# Side-chain substitutions in a minibinder against a HigA family antidote protein

## Sequences and site

Target, a HigA family addiction module antidote protein from Verrucomicrobiae: MNLKTNPAAGLIHDELEARGIAASRAAEGMHIPRSRLSDIFGGRKGVSVDTALRIERYLGISASLLMRLQADFDLSKATREKGAELKRTIKPLTV

Starting binder, 85 residues: SEERRRRRKLKWALIRLLMLIYKRAEDPEITEIAEKILKHVLSDGDFEEAAKIFLENAEKLLKFIEKNGLPVEKFKEILKAFREA

A model of the two together, with the target as the first chain:
Amino acid sequence: MNLKTNPAAGLIHDELEARGIAASRAAEGMHIPRSRLSDIFGGRKGVSVDTALRIERYLGISASLLMRLQADFDLSKATREKGAELKRTIKPLTV
Amino acid sequence: SEERRRRRKLKWALIRLLMLIYKRAEDPEITEIAEKILKHVLSDGDFEEAAKIFLENAEKLLKFIEKNGLPVEKFKEILKAFREA
Repeated sequence: MNLKTNPAAGLIHDELEARGIAASRAAEGMHIPRSRLSDIFGGRKGVSVDTALRIERYLGISASLLMRLQADFDLSKATREKGAELKRTIKPLTV
Repeated sequence: SEERRRRRKLKWALIRLLMLIYKRAEDPEITEIAEKILKHVLSDGDFEEAAKIFLENAEKLLKFIEKNGLPVEKFKEILKAFREA
């Protein structure tokens, strides 16, 4: 599946918007820098395990779900960037 | 517009339902369905593909929702909206 943007970032953003919570207030409540949320929403950073746990505590969003969405995005991006080269250079193991 | 507002409310309802399903499901089949729909809604904005996957798996999702005491009425509202679109 080709993921154009990070769905973990999208989930966090949509939940804050749906609840009417400003990103600055959420960052304060989670004890993280405001720039971390800005970077996540801007696509400059992924969601780390530490941040996922803080989001789970603050918003109730499953940290496991956030990490799965993040991993799928990372894999989608890496497949687009490296997939052809890996296919050319690494041969599948024959049984 | 009115349709854009309805689409946004439907999107949020779908996301909330899928998060409830994900939280309660231990079955990988159910969690994979929920994650796939979420990815379409949250990443590429392909709401039509999300609806297709939801409809293709509606029976499995409904059985899970009923078994686990999740909001059947909300599921049916979303299902109706997708069938009419």

The site spans the target's N-terminal loop (Met1 to Thr5), a helical stretch from Pro7 to Ala18, and a second loop and helix from Gly60 to Asp72. Nonpolar residues such as Leu11 and Leu65 lie between the acidic Asp14, Glu15 and Glu17 and the basic Arg68. The binder meets this surface with its first two helices.

All structures and binding effects here are model predictions, and experiments might show otherwise. Each step is compared with the parent sequence, the best design up to that point.

## The surface around target Leu65 and Arg68

Step 1 combines Y22M, E35D and H40N, and the predicted strength of binding shrinks. In the parent, binder Tyr22 packs against target Leu65 and Arg68 and hydrogen-bonds to Ser64 and Arg68, whereas methionine only grazes this surface. Binder Asp35, shorter than glutamate, loses the salt bridge to target Arg68 yet stays near the like-charged Asp72. Binder Asn40 gives up most of the contact with target Met1. Any of these losses could contribute, and the parent is retained.

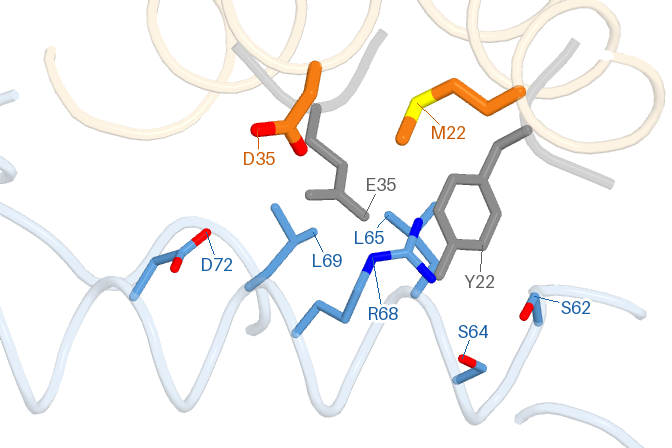
Y22M and E35D near target Ser64, Leu65, Arg68 and Asp72, with old side chains in gray, new ones in orange and target residues in blue. The close-ups each come from a single predicted structure, whose polar contacts are dashed; the text counts only contacts that most of the models share.

Step 2 tests Y22R, and computationally this binder compares very unfavorably with the parent sequence. No reliable pose emerges, so the cause must be inferred. Arginine removes an aromatic ring from target Leu65 and would bring positive charge close to target Arg68. The substitution is dropped.

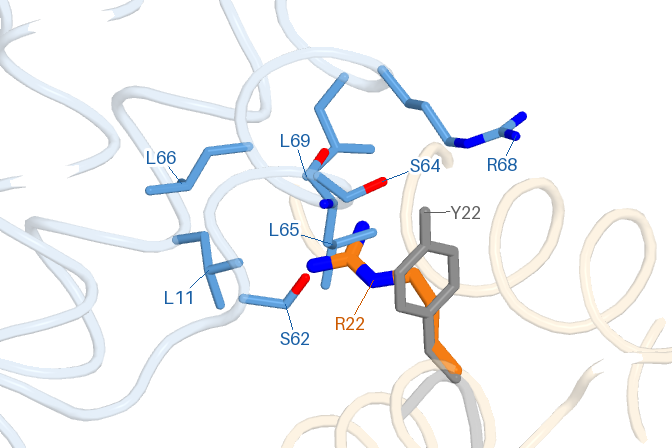
Y22R laid onto the earlier design's pose, near target Ser64, Leu65 and Arg68.

When Y22W is modeled in step 3, the complex is greatly stabilized. Binder Trp22 packs against target Ser64, Leu65 and Arg68, although the tyrosine's hydrogen bonds are gone. The broader indole ring probably covers the leucine and the aliphatic part of the arginine more fully, outweighing those polar contacts. This variant becomes the parent sequence.

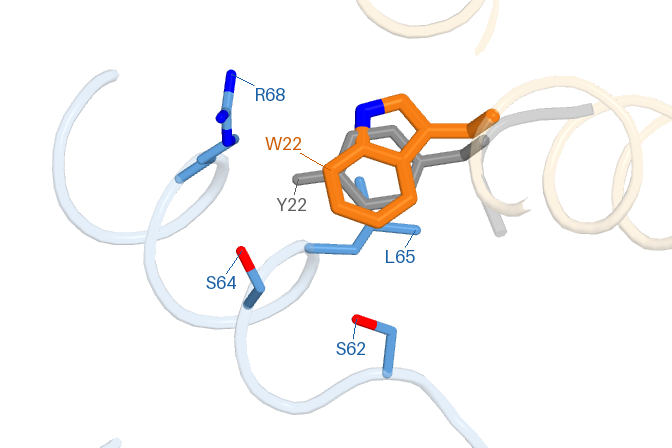
Y22W beside target Ser64, Leu65 and Arg68.

With I15V, R16Q and W22Y in step 4, predicted binding goes down sharply, and the variant has no dependable pose. In the parent, binder Ile15 lightly brushes target Leu11, Asp14 and Glu15, while binder Arg16 forms a salt bridge with Glu15 that neutral glutamine cannot keep. Reversing the previous gain at position 22 is a likely cause, but the other substitutions may add to it. None is kept.

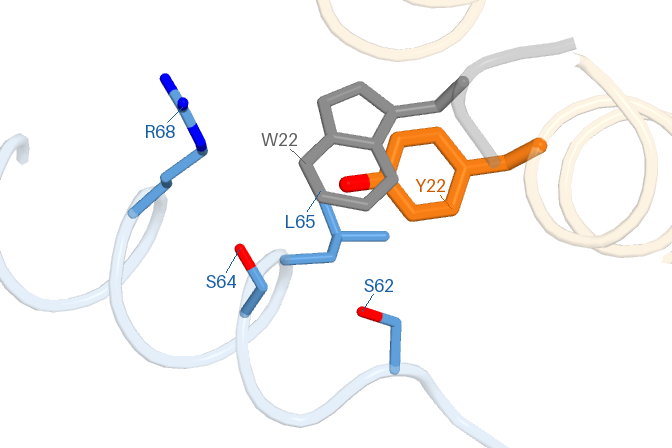
W22Y beside target Ser64, Leu65 and Arg68.

## Binder helix 2 across the site

Step 5 sets R16K, E35S and L42F against the parent sequence, and the predicted result is a tie. Binder Lys16 preserves the salt bridge to target Glu15 but lies near the like-charged Arg19. Binder Ser35 loses the salt bridge to target Arg68, which pairs with binder Glu32 instead. Binder Phe42 keeps the leucine's packing on target Pro7 and Leu11 and extends it to Gly10 and Asp14. Gains and losses may cancel, and the parent stands.

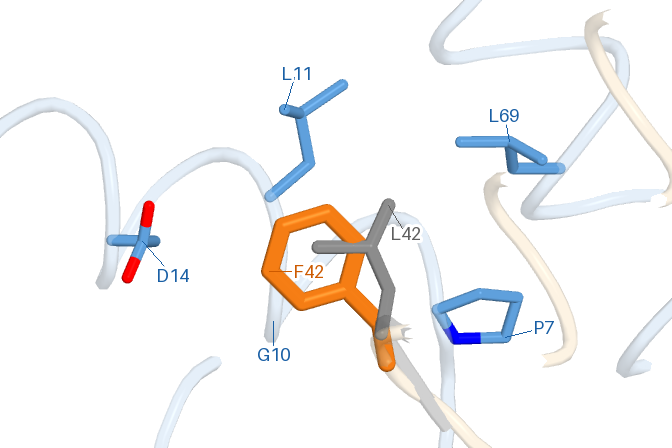
L42F among target Pro7, Gly10, Leu11 and Asp14.

For the K39A variant in step 6, the computed strength of binding persists. Binder Lys39 packs against target Met1, Leu3, Pro7, Leu69 and Asp72 and forms a salt bridge with Asp72. Alanine reaches only Leu3 and Pro7, while binder Lys36 and His40 pick up contacts with target Met1 and Leu3, respectively. The lysine thus appears dispensable despite its extensive contacts, perhaps because its neighbors compensate. Without a gain, Lys39 stays.

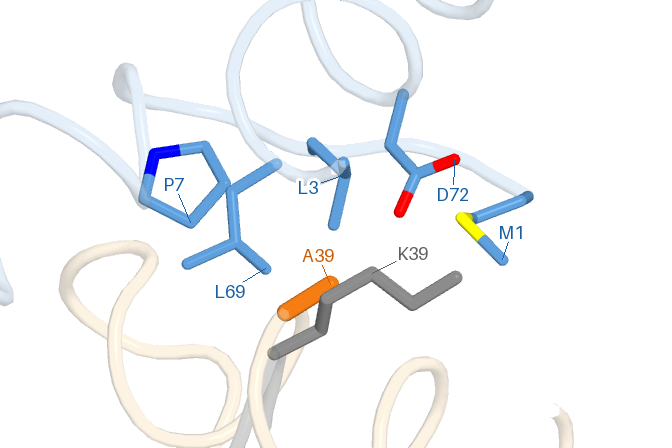
K39A near target Met1, Leu3, Pro7, Leu69 and Asp72.

## The target's acidic patch and N-terminal loop

In step 7, the binder carrying R8E is computed to bind less well than the parent sequence. Binder Arg8 makes only glancing contact with target Glu17, and glutamate makes no lasting contact at all. A negative charge facing this acidic patch is plausibly repelled. Binder Ser43 also loses its backbone hydrogen bond to target Thr5. The substitution is discarded.

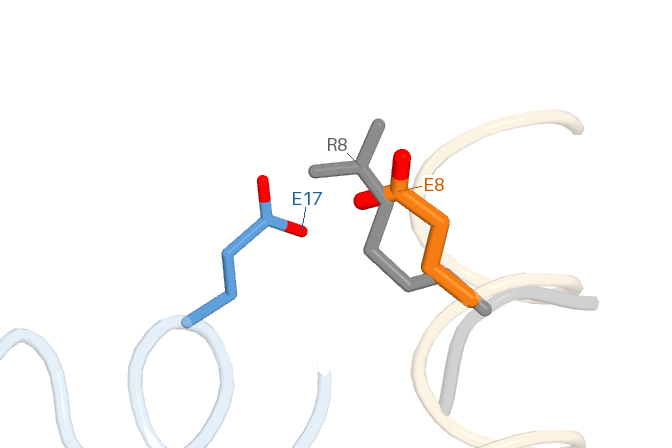
R8E near target Glu17.

Modeling R8K in step 8 stabilizes the complex. Binder Lys8 packs against target Glu17 and forms a salt bridge that the arginine did not make. Both residues are positive, so the difference probably lies in how well lysine places its charge from this position. Lys8 joins Trp22 in the parent sequence.

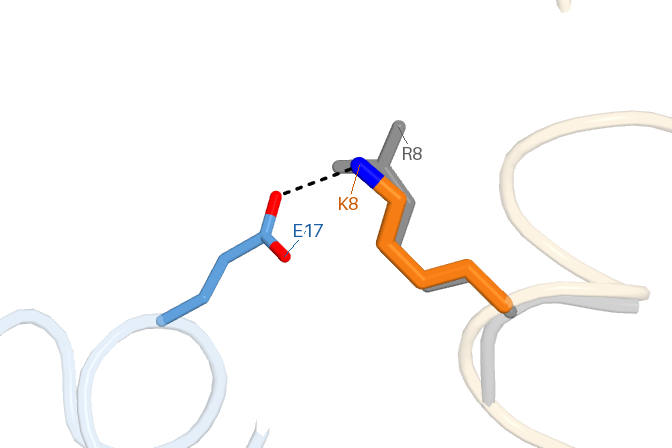
R8K near target Glu17.

If S43G is made, as in step 9, predicted binding goes down. Binder Ser43 hydrogen-bonds to the backbone of target Lys4 and Thr5 and packs against Pro7. Glycine has no side chain to do this, and its backbone bonds to target Asp14 instead, which suggests a shifted pose. In this parent, the serine may help hold helix 2 against the loop, and it is retained.

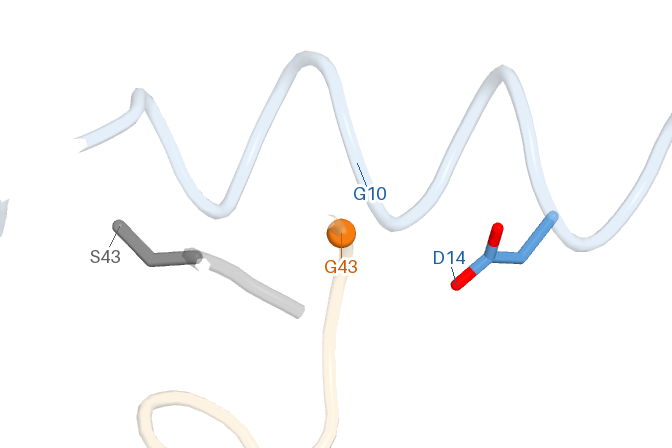
S43G with the old binder laid onto the new pose, near target Gly10 and Asp14.

Step 10 compares W12R, E35A and D44N with the parent sequence, and the predicted advantage goes to the variant. Binder Trp12 packs against target Glu17 and Ala18. Arginine keeps the Ala18 contact and forms salt bridges with Asp14 and Glu17, while binder Lys11 loses its own to Asp14. Binder Ala35 removes a negative charge near target Asp72 and leaves Arg68 to binder Glu32. Binder Asn44 trades the aspartate's contacts with target Lys4 and Thr5 for hydrogen bonds to the backbone of Asn2 and Lys4.

Elsewhere, binder Trp22 gains a hydrogen bond to target Ser64, and binder Met19 moves from target Leu65 to Ile61. Both shifts also occur in step 5 without a net benefit. Better charge matching is a reasonable explanation here, but no substitution can be credited alone. All three are carried forward.

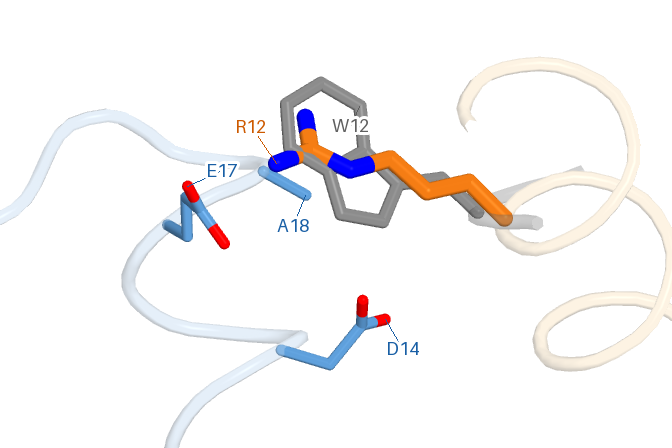
W12R beside target Asp14, Glu17 and Ala18.

## The periphery, the loop and the Leu65 surface

In step 11, E59D leaves the computed strength of binding about the same. Binder position 59 lies on helix 3, and neither acidic residue makes a sustained contact with the target. Shortening a side chain there would be expected to matter little, and the parent is unchanged.

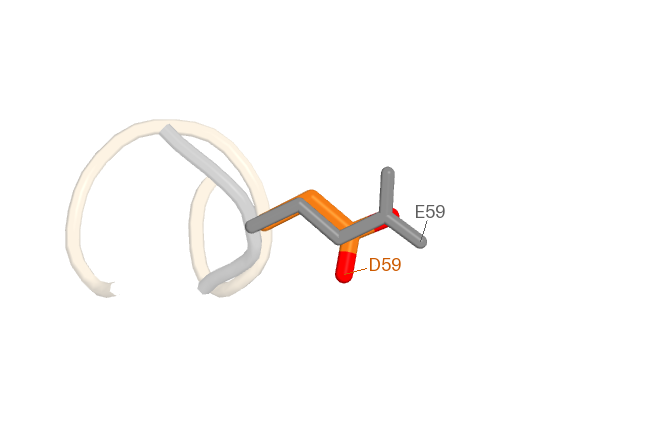
E59D, with no target residue close enough to be drawn.

Computationally, the step 12 binder carrying T31E, S43G and E59D binds comparably to the parent sequence. Binder positions 31 and 59 have no stable target contact before or after. Binder Gly43 loses the serine's side-chain interactions, but this time its backbone remains hydrogen-bonded to target Thr5. Binder Leu42 adds a backbone bond to target Thr5, and binder Asn44 packs against target Leu3, which may offset the loss. The set is not adopted.

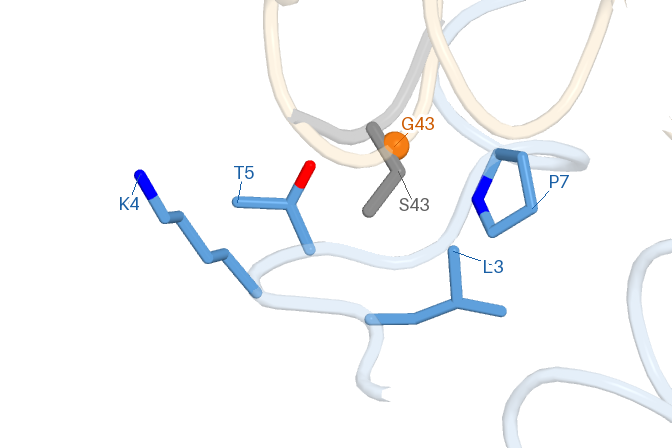
S43G beside target Leu3, Lys4, Thr5 and Pro7.

When W22M, S43F and N44Y are modeled together in step 13, the complex is severely destabilized and no credible pose is found. Methionine removes the binder's indole ring from target Ser64, Leu65 and Arg68. The new aromatic residues replace small polar ones that bond to the backbone of the target's N-terminal loop, and they may crowd it. These effects cannot be separated, and the parent is kept.

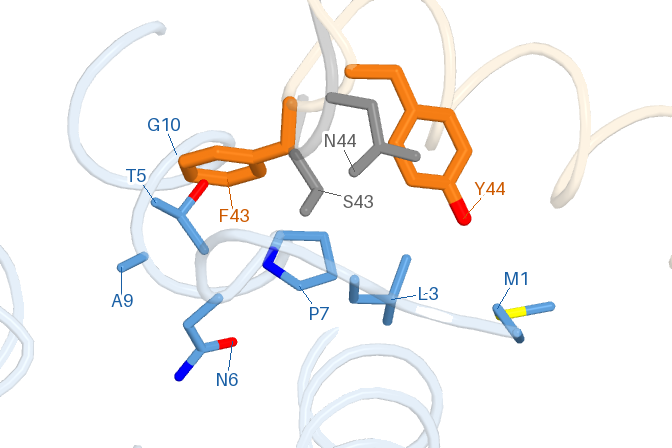
S43F and N44Y near target Met1, Leu3, Thr5 and Pro7.

Step 14 makes S43G alone, and predicted binding stays put. As in step 12, binder Gly43 bonds through its backbone to target Thr5, and binder Asn44 gains packing on target Leu3. The contrast with step 9 shows that the effect depends on the surrounding sequence. Asn44 may now help secure the loop, although it arrived with two other substitutions. Ser43 remains in the parent.

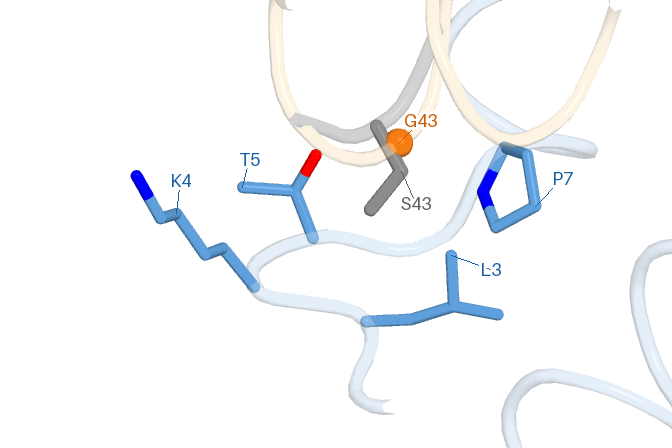
S43G beside target Leu3, Lys4, Thr5 and Pro7.

Step 15 sets H40Y against the parent sequence, and neither has a predicted advantage. Histidine and tyrosine at binder position 40 both pack against target Met1. Either ring seems sufficient for this contact at the end of the target chain, so His40 is kept.

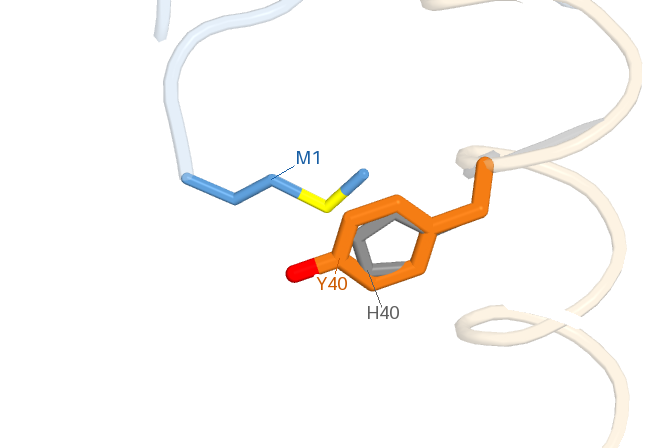
H40Y beside target Met1.

For the W22L variant in step 16, the predicted strength of binding shrinks markedly. Binder Leu22 loses the hydrogen bond to target Ser64 and scarcely reaches Leu65 and Arg68, while binder Leu42 loses contact with target Gly10. Leucine is nonpolar but much smaller than tryptophan, so the surface appears to need a broad ring as well as hydrophobicity. Trp22 is retained.

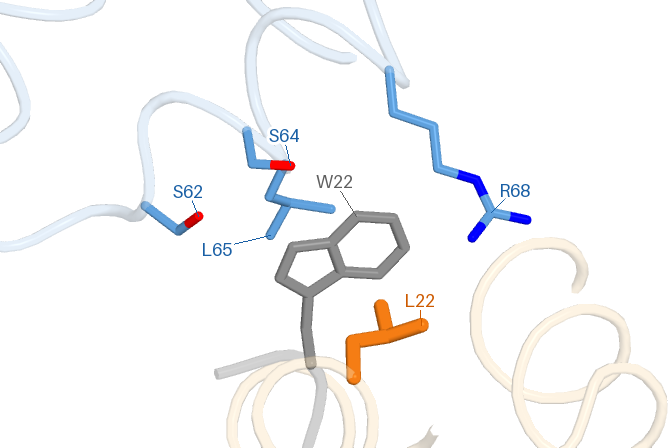
W22L beside target Ser64, Leu65 and Arg68.

## The complete interface

The best design comes from step 10 and carries R8K, W12R, Y22W, E35A and D44N. It is predicted to bind far better than the starting binder, and its interface is modeled with confidence.

Final binder: SEERRRRKKLKRALIRLLMLIWKRAEDPEITEIAAKILKHVLSNGDFEEAAKIFLENAEKLLKFIEKNGLPVEKFKEILKAFREA

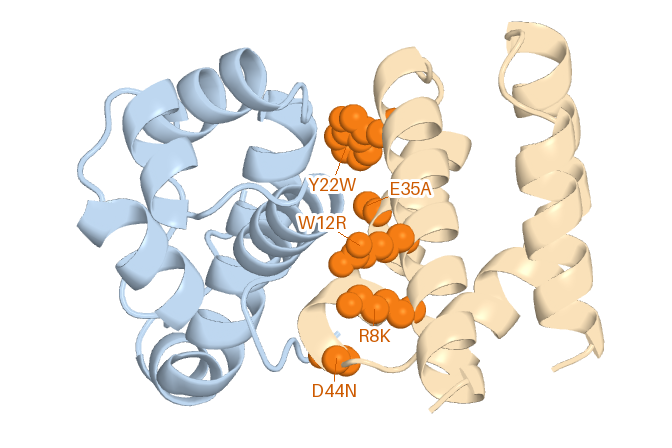
The whole final complex, with the target in pale blue, the binder in pale orange and side chains that differ from the start as orange spheres.

The predictions most clearly favor tryptophan at binder position 22, lying across target Ser64, Leu65 and Arg68. Tyrosine does less well, and every variant with a non-aromatic residue there fares worse than its parent. Binder Met19, Leu38 and Leu42 supply the adjoining nonpolar contacts with target Pro7, Leu11, Ile61 and Leu65, although their individual contributions are not isolated.

Around this center, the predictions favor complementary charge. Binder Lys8 and Arg12 face target Asp14 and Glu17, with direct evidence for the lysine and only combined evidence for the arginine. Binder Glu32 pairs with target Arg68, leaving position 35 free to be small and neutral. At the target's N-terminal loop, the favored design uses small polar residues, binder Ser43 and Asn44, to bond to the backbone. Binder positions 39, 40 and 59 tolerate the substitutions tried.

On these predictions, a binder should avoid a smaller or positively charged side chain at position 22, an acidic one at position 8 and, less certainly, bulky rings at positions 43 and 44.